Designing a minibinder against the Roseibium ProP expression regulator

A histidine on one helix of the target, the ProP expression regulator from Roseibium, sits among aromatic rings from the starting binder, a 74-residue miniprotein. Much of the surrounding site is rich in lysine and arginine.

Target sequence: MNKATYYKIKSEADAFLARLADDHPDVFILDKSRAKIPLKVGIYKDIRKLYPDVSGRVTHFALKRYTSKRSYYRAILSGYHRYDLSVTPSGKVTAKQRDTAKERLKRSLISRSKVAKIGKNETKKGH

Starting binder: SSDDSDGDFDKKAFAREVAKQMIEEFKSGELDEDDDSEMAAAVARSLGNVDALAADWLASSRDLYEDGSSSSSS

Structure prediction before any mutation:
Amino acid sequence: MNKATYYKIKSEADAFLARLADDHPDVFILDKSRAKIPLKVGIYKDIRKLYPDVSGRVTHFALKRYTSKRSYYRAILSGYHRYDLSVTPSGKVTAKQRDTAKERLKRSLISRSKVAKIGKNETKKGH
Amino acid sequence: SSDDSDGDFDKKAFAREVAKQMIEEFKSGELDEDDDSEMAAAVARSLGNVDALAADWLASSRDLYEDGSSSSSS
């Protein structure tokens, strides 16, 4: 996958997230001042069924970007139920999933500084 | 095995290709701090290793796909 294709998919994924938030404003919450909710395990298939015009790669990327945000990890950490597209309880957040979210929130603050230094050093060593 | 029944695309191959691009994007400073901070954190957790980042991407996306076997590995 070349750089142009990557940015096309990323752009389409961001547009799809906006569409999901418009269609399902109580499920997909993009407003940074509002708390997110944990999503149903297997929600990918539900979305593919409702939005067959959107490719699987774009759908996957969109959901991965949404569920990788700090606001989503906070929702997992404080959440009890997972919810489907109708905001119906659909499973529970496990203690293991909360532990993972807690670790991800801690590491995000440190990691930006570390990788920036690694990338810069790698470029210097390459000339 | 059971989650590859989705059949849409090769999730492993896609995760590796995305991982390569995420690392390059991070190195070039093109990531937005507000929207891409989690992508940058994933690159950092993997120490810029494509295979480690792809594995992290796949592991953290497992909840998106339903597995009929109670969602556990055992």
């Amino acid at each position: 996958m070349n750089k142009a294709t990557y940015y096309k998919i990323k752009s389409e994924a961001d547009a799809f997230l906006a569409r999901l938030a418009d269609d399902h404003p109580d499920v997909f919450i993009l407003d940074k001042s509002r708390a997110k909710i944990p999503l149903k395990v297997g929600i990918y298939k539900d979305i593919r069924k409702l939005y067959p015009d959107v490719s699987g790669r774009v759908t996957h990327f969109a959901l991965k970007r949404y569920t990788s945000k700090r606001s989503y990890y906070r929702a997992i950490l404080s959440g009890y139920h997972r919810y489907d597209l109708s905001v119906t309880p659909s499973g529970k957040v496990t203690a293991k999933q909360r532990d993972t979210a807690k670790e991800r929130l801690k590491r995000s603050l440190i990691s930006r500084s570390k990788v920036a230094k690694i990338g810069k050093n790698e470029t210097k060593k390459g000339h | 095995s059971s989650d590859d029944s989705d059949g849409d695309f090769d999730k492993k191959a896609f995760a590796r290709e995305v991982a390569k691009q995420m690392i390059e994007e991070f190195k070039s400073g093109e990531l937005d701090e507000d929207d891409d901070s989690e992508m940058a954190a994933a690159v950092a957790r993997s120490l810029g290793n494509v295979d480690a980042l792809a594995a992290d991407w796949l592991a953290s996306s497992r909840d998106l796909y339903e597995d009929g076997s109670s969602s556990s590995s055992s």

All structures and binding effects described here are inferred by computation rather than observed in experiments.

That histidine is His60, and it meets binder Phe9, Phe14, Trp57 and Tyr65. Each trial makes substitutions in the incumbent, the best binder so far, and they carry forward only if the variant scores above it.

Trial 1 changes aspartate 35 to glutamate, aspartate 56 to glutamate and aspartate 63 to glutamine. The variant scores level with the incumbent. The longer acids keep their salt bridges, loop residue 35 with target Lys32 and Lys69, and third-helix residue 56 with target Arg104. Binder Gln63 trades a salt bridge to target Arg82 for a hydrogen bond, so the main partners are preserved.

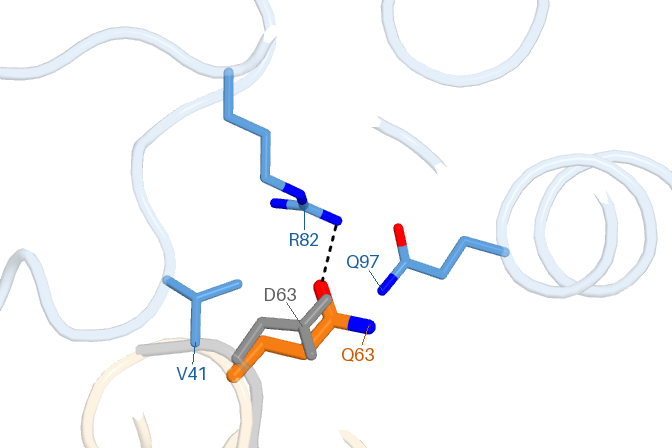
Aspartate 63 to glutamine, with the old side chain gray, the new one orange, and target Val41, Arg82 and Gln97 blue. Here and below, any dashes link polar atoms that lie close in one sampled model; a bond that most other predictions lack is treated as absent in the text.

Trial 2 takes phenylalanine 9 to asparagine, tyrosine 65 to phenylalanine and glutamate 66 to arginine, all in loops, and scores below the incumbent. Binder Phe9 lies against target Tyr44, Gly56, Arg57 and His60, whereas the small, polar asparagine finds no lasting partner. Binder Phe65 lacks the hydroxyl that bonded to His60, Arg66 leans on target Val41, and the binder shifts. Losing the ring at 9 is a plausible cause, though it is not isolated.

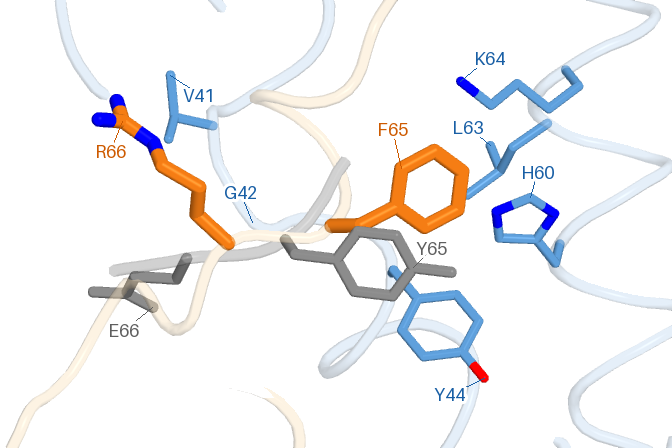
Tyrosine 65 to phenylalanine and glutamate 66 to arginine, near target Val41, Tyr44, His60 and Lys64.

Trial 3 pairs glutamine 21 to tyrosine with glutamate 66 to arginine, and roughly ties. In the first helix, Tyr21 spreads further over the target's amino terminus, adding Asn2 and Lys3. Binder Arg66, however, sits near the like charge of target Lys40, so a gain and a cost may cancel.

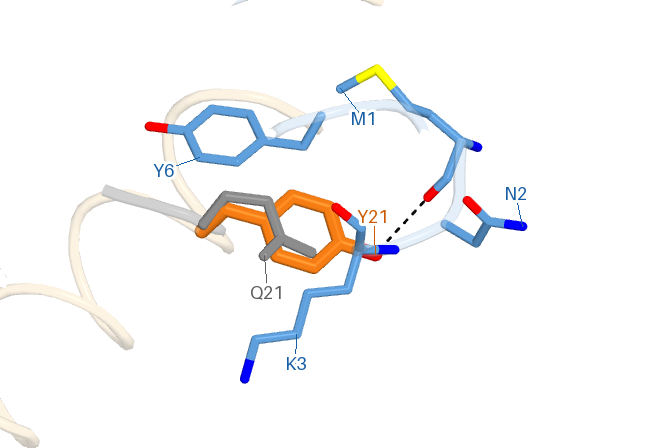
Glutamine 21 to tyrosine, beside target Met1, Asn2, Lys3 and Tyr6.

Trial 4 changes alanine 44 to glycine, leucine 47 to glutamate and leucine 64 to phenylalanine. It scores about even with the incumbent. The larger Phe64 reaches beyond target Leu63 to His60, Lys64 and Thr67, while Gly44, in the binder's second helix, loses the methyl that touched target Ser111 and Val115. Position 47 only grazes the target either way.

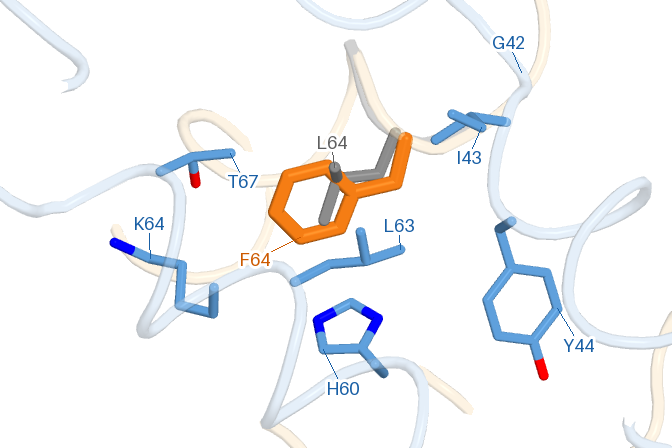
Leucine 64 to phenylalanine, among target Tyr44, His60, Leu63, Lys64 and Thr67.

In trial 5, aspartate 8 to asparagine, glutamate 25 to isoleucine and serine 60 to arginine together score below the incumbent. Binder Asn8 lets go of target Tyr44 and Arg48. Ile25 still rests on target Tyr6 and Tyr7 but cannot hydrogen bond to Tyr6 or pair with Lys10, and binder Arg60 approaches target Arg104. Every substitution makes the binder less negative, which probably suits this basic surface poorly.

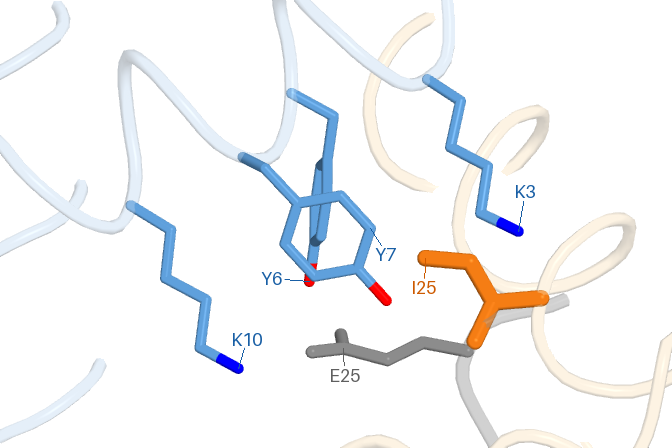
Glutamate 25 to isoleucine, with target Lys3, Tyr6, Tyr7 and Lys10.

Trial 6 changes glutamate 38 to aspartate and alanine 59 to aspartate. The variant scores above the incumbent and replaces it. In the second helix, Glu38 rested against target Ser68 and Lys69; the shorter Asp38 bonds backbone to backbone with Ser68, hydrogen bonds to target Ser108 and touches Tyr73. In the third helix, Asp59 forms a salt bridge and a backbone hydrogen bond with target Arg104, where alanine had no stable contact. Either substitution, or both, could account for the gain.

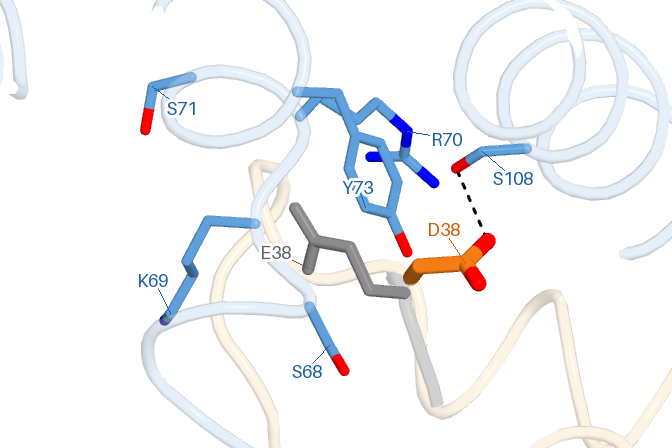
Glutamate 38 to aspartate, near target Ser68, Lys69, Tyr73 and Ser108.

Trial 7, phenylalanine 26 to leucine with aspartate 56 to glutamate, scores on a par with the incumbent. The hydrophobic contact of first-helix residue 26 moves from target Val115 to Ile118. Either acid at 56 pairs with target Arg107, its partner in this incumbent.

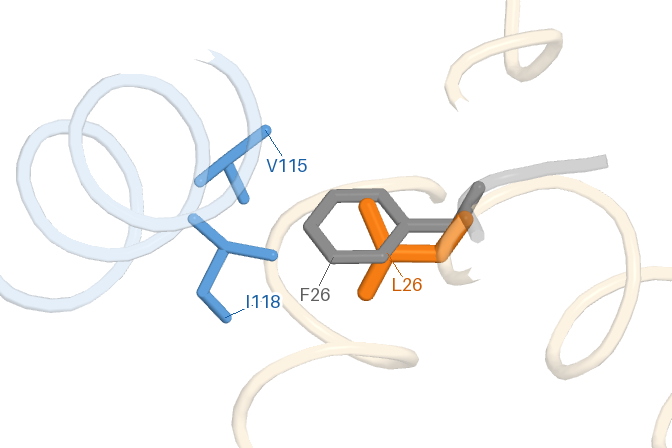
Phenylalanine 26 to leucine, beside target Val115 and Ile118.

Trial 8 combines glutamine 21 to histidine, serine 61 to threonine and aspartate 63 to glutamate. It scores above the incumbent, and all three are kept. His21 retains glutamine's contact with target Tyr6, adding Lys3 and a hydrogen bond to the Met1 backbone. Binder Thr61, with its extra methyl, settles against target His60 and Lys64, which serine only brushed. Glu63 preserves the salt bridge to target Arg82. A closer fit at 21 and 61 is a reasonable explanation, but the contributions cannot be separated.

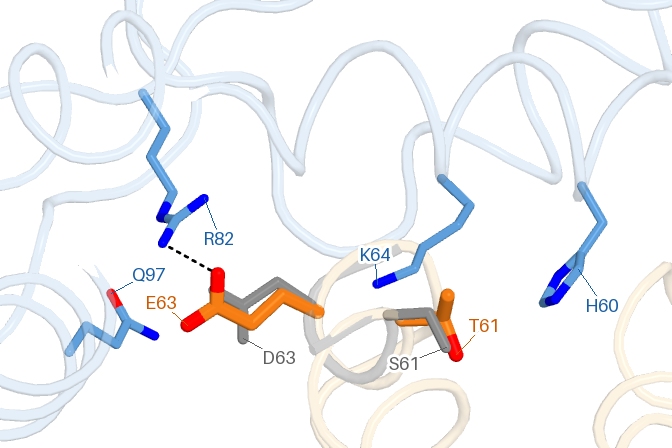
Aspartate 63 to glutamate and serine 61 to threonine, with target His60, Lys64, Arg82 and Gln97.

Trial 9 changes glutamate 24 to aspartate, glutamate 30 to lysine and aspartate 56 to glutamate, and scores about the same. Binder Asp24 gains a salt bridge to target Lys3, perhaps offsetting the hydrogen bond to target Tyr7 lost at loop position 30. Neither acid at 56 now holds a partner.

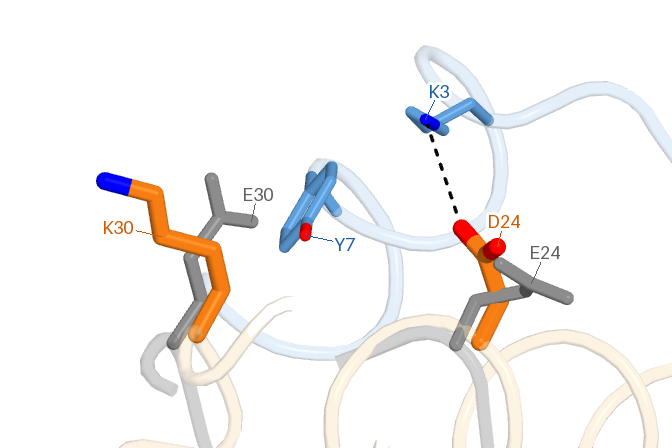
Glutamate 30 to lysine and glutamate 24 to aspartate, near target Lys3 and Tyr7.

Trial 10 takes leucine 31 to methionine, aspartate 35 to glutamate and glutamate 66 to glycine. This variant scores below the incumbent. Positions 31 and 66 hardly engage the target, but Glu35 leaves a backbone hydrogen bond with target Arg70 for salt bridges with Arg65 and Lys69. Binder Glu33 and Asp34 lose their bridges, and Asp36 swaps its own Arg70 bond for new ones. Glu35 was tolerated in trial 1, so any harm from it may depend on the loop arrangement acquired since.

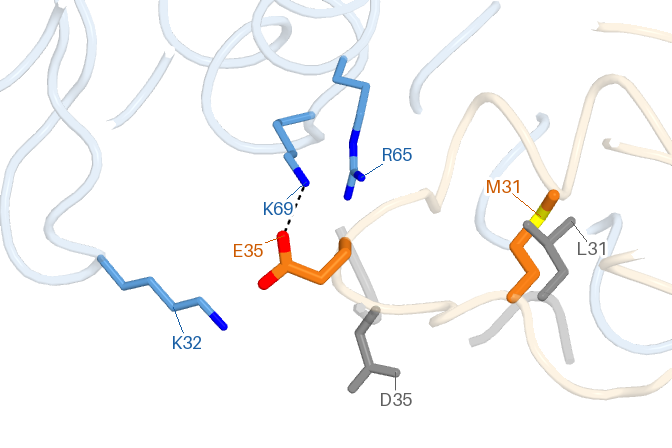
Aspartate 35 to glutamate and leucine 31 to methionine, with the old binder overlaid on the new pose near target Lys32, Arg65 and Lys69.

Trial 11 tests serine 37 to aspartate with arginine 45 to serine, and scores below the incumbent. Loop residue Asp37 keeps the backbone bond to target Arg70 and adds a bridge to Lys69. In the second helix, Ser45 still touches target Arg107 but loses arginine's hydrogen bond to target Ser111, from which binder Ala41 also parts. That loosening may outweigh the added charge pairing.

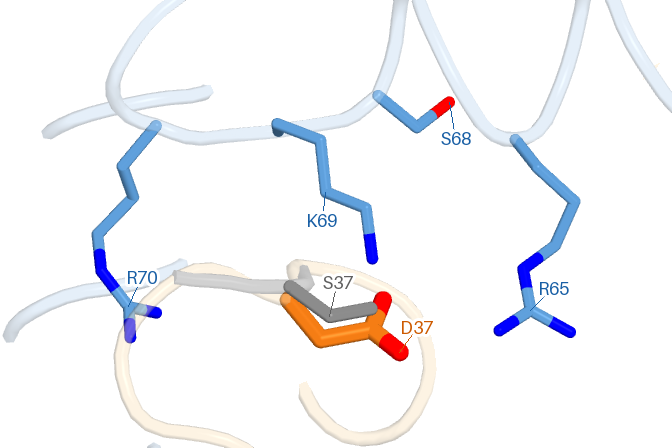
Serine 37 to aspartate, beside target Arg65, Ser68, Lys69 and Arg70.

Trial 12 changes alanine 19 to serine, aspartate 32 to glutamate and glutamate 66 to glycine. The result is a near tie, consistent with their location: 19 and 32 have no regular target partner, and 66 only skims target Val41 and Gly42 before and after.

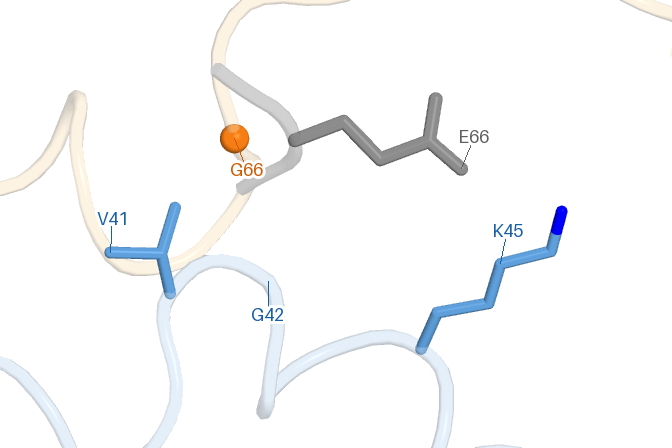
Glutamate 66 to glycine, near target Val41, Gly42 and Lys45.

Trial 13, valine 18 to proline with arginine 45 to lysine, scores far below the incumbent. Residue 18 leaves target Phe61 for Met1 and Tyr6, and proline, lacking a backbone amide hydrogen, may distort the first helix. Binder Lys45 keeps the charge but loses target Arg107 and Ser111, suggesting that arginine's reach and hydrogen bonding matter. Both could contribute.

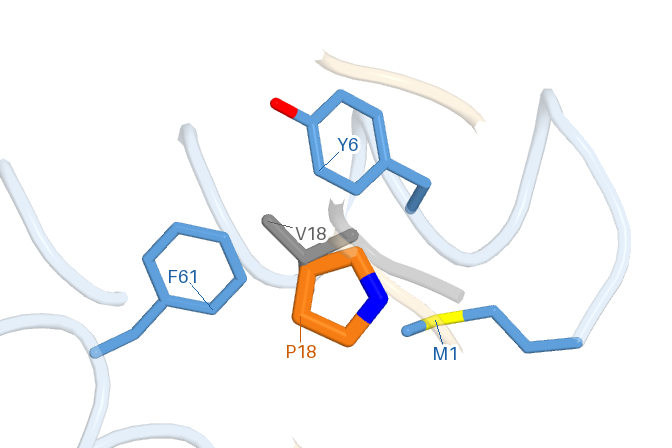
Valine 18 to proline, with target Met1, Tyr6 and Phe61.

Trial 14 introduces serine 5 to asparagine, phenylalanine 9 to methionine and glutamate 30 to lysine. It scores below the incumbent. Flexible Met9 keeps target Arg57 and His60 but misses Gly56, binder Lys30 loses target Tyr7, and position 5 gives up only glancing contacts. Since Lys30 was tolerated in trial 9, albeit with a possible offset, the missing ring is the likelier cause.

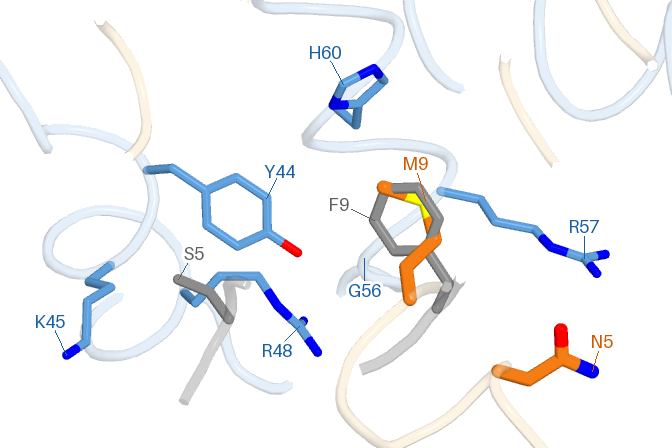
Phenylalanine 9 to methionine and serine 5 to asparagine, near target Tyr44, Arg48, Gly56, Arg57 and His60.

Trial 15 joins phenylalanine 26 to leucine with aspartate 32 to glutamate, and scores level. Leu26 gives up target Val115 without a replacement, while Glu32 merely brushes target Lys10. The ring at 26 appears dispensable.

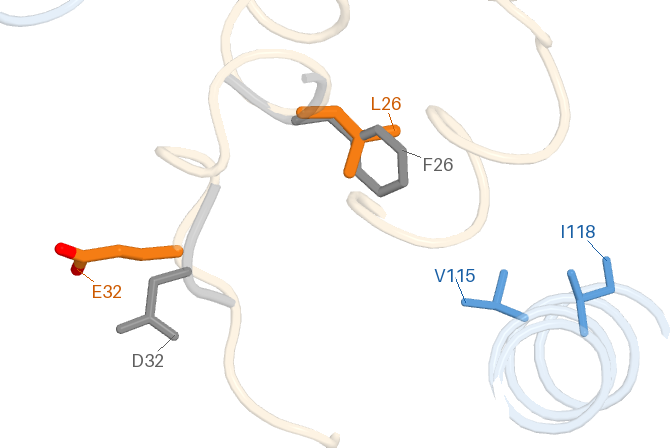
Phenylalanine 26 to leucine and aspartate 32 to glutamate, with target Val115 and Ile118.

Trial 16 changes serine 5 to methionine, lysine 11 to tyrosine and histidine 21 to aspartate. The variant scores far below the incumbent. Positions 5 and 11 are marginal to the interface before and after. Asp21 keeps target Tyr6 but loses Lys3 and the Met1 backbone bond. This implicates position 21, although the contacts alone hardly explain so large a drop.

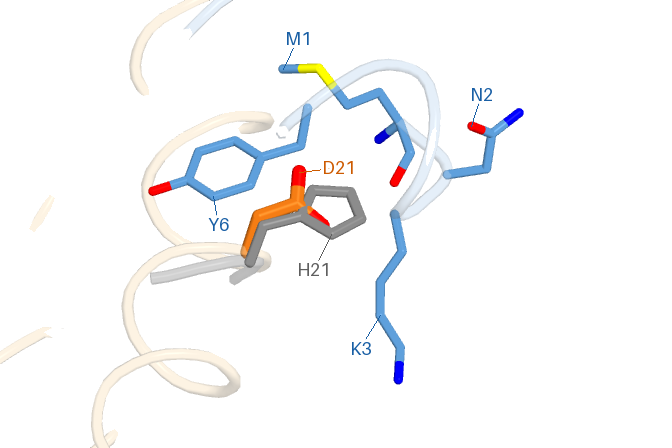
Histidine 21 to aspartate, beside target Met1, Asn2, Lys3 and Tyr6.

In trial 17, phenylalanine 9 to tyrosine, aspartate 59 to glutamate and glutamate 66 to phenylalanine score far below the incumbent. Tyr9 hydrogen bonds to target Gly56 and His60 but no longer lies against the histidine. The longer Glu59 loses target Arg104 altogether, and position 66 stays peripheral. Geometry seems to matter at 9, at 59 or at both, even when the chemistry changes little.

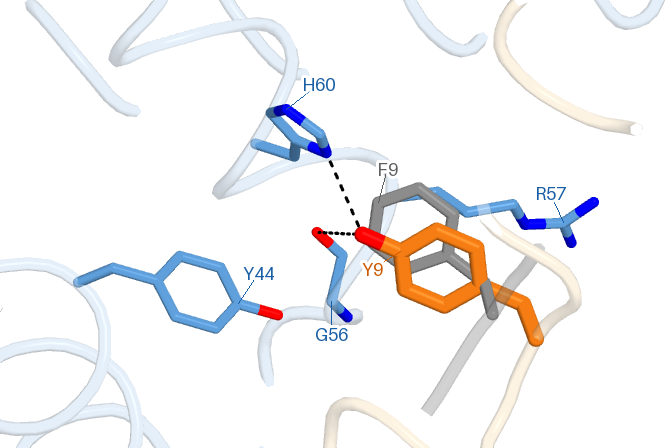
Phenylalanine 9 to tyrosine, among target Tyr44, Gly56, Arg57 and His60.

The best design overall comes from trial 8 and carries His21, Asp38, Asp59, Thr61 and Glu63. It scores far above the start, and its interface is predicted with confidence.

Final binder: SSDDSDGDFDKKAFAREVAKHMIEEFKSGELDEDDDSDMAAAVARSLGNVDALAADWLDSTRELYEDGSSSSSS

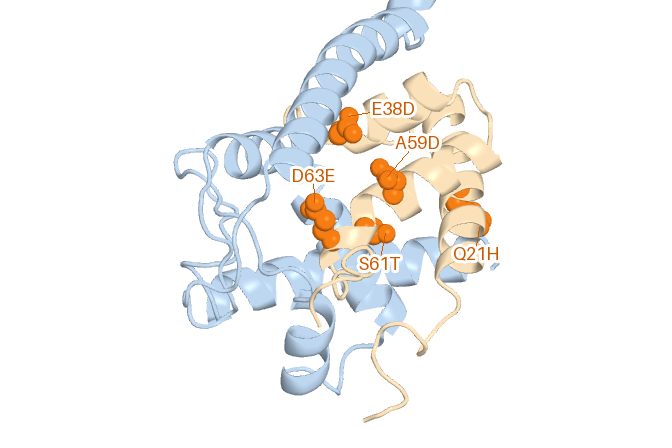
The final complex, with the target pale blue, the binder pale orange and the side chains that differ from the start as orange spheres.

The predictions favor a binder that covers the target's His60 and Phe61 patch with aromatic and compact side chains: Phe9, Phe14, Val18, Trp57, Thr61 and Tyr65, though Phe14 and Trp57 are never varied. Around this core they favor well-placed acids, with binder Asp8, Glu25, Asp59 and Glu63 meeting target Arg48, Lys10, Arg104 and Arg82 respectively, and short aspartates at 35 and 38 lying along the target's Ser68 to Arg70 stretch. A hydrogen-bonding ring at 21 suits the target's amino terminus, and arginine at 45 reaches target Ser111.

They disfavor variants that replace Phe9, put proline in the first helix, neutralize several paired acids together or shorten Arg45. Extra negative charge alone is not enough, and aspartate and glutamate, though interchangeable at 32 and 56, should not be assumed so at 35, 38 or 59.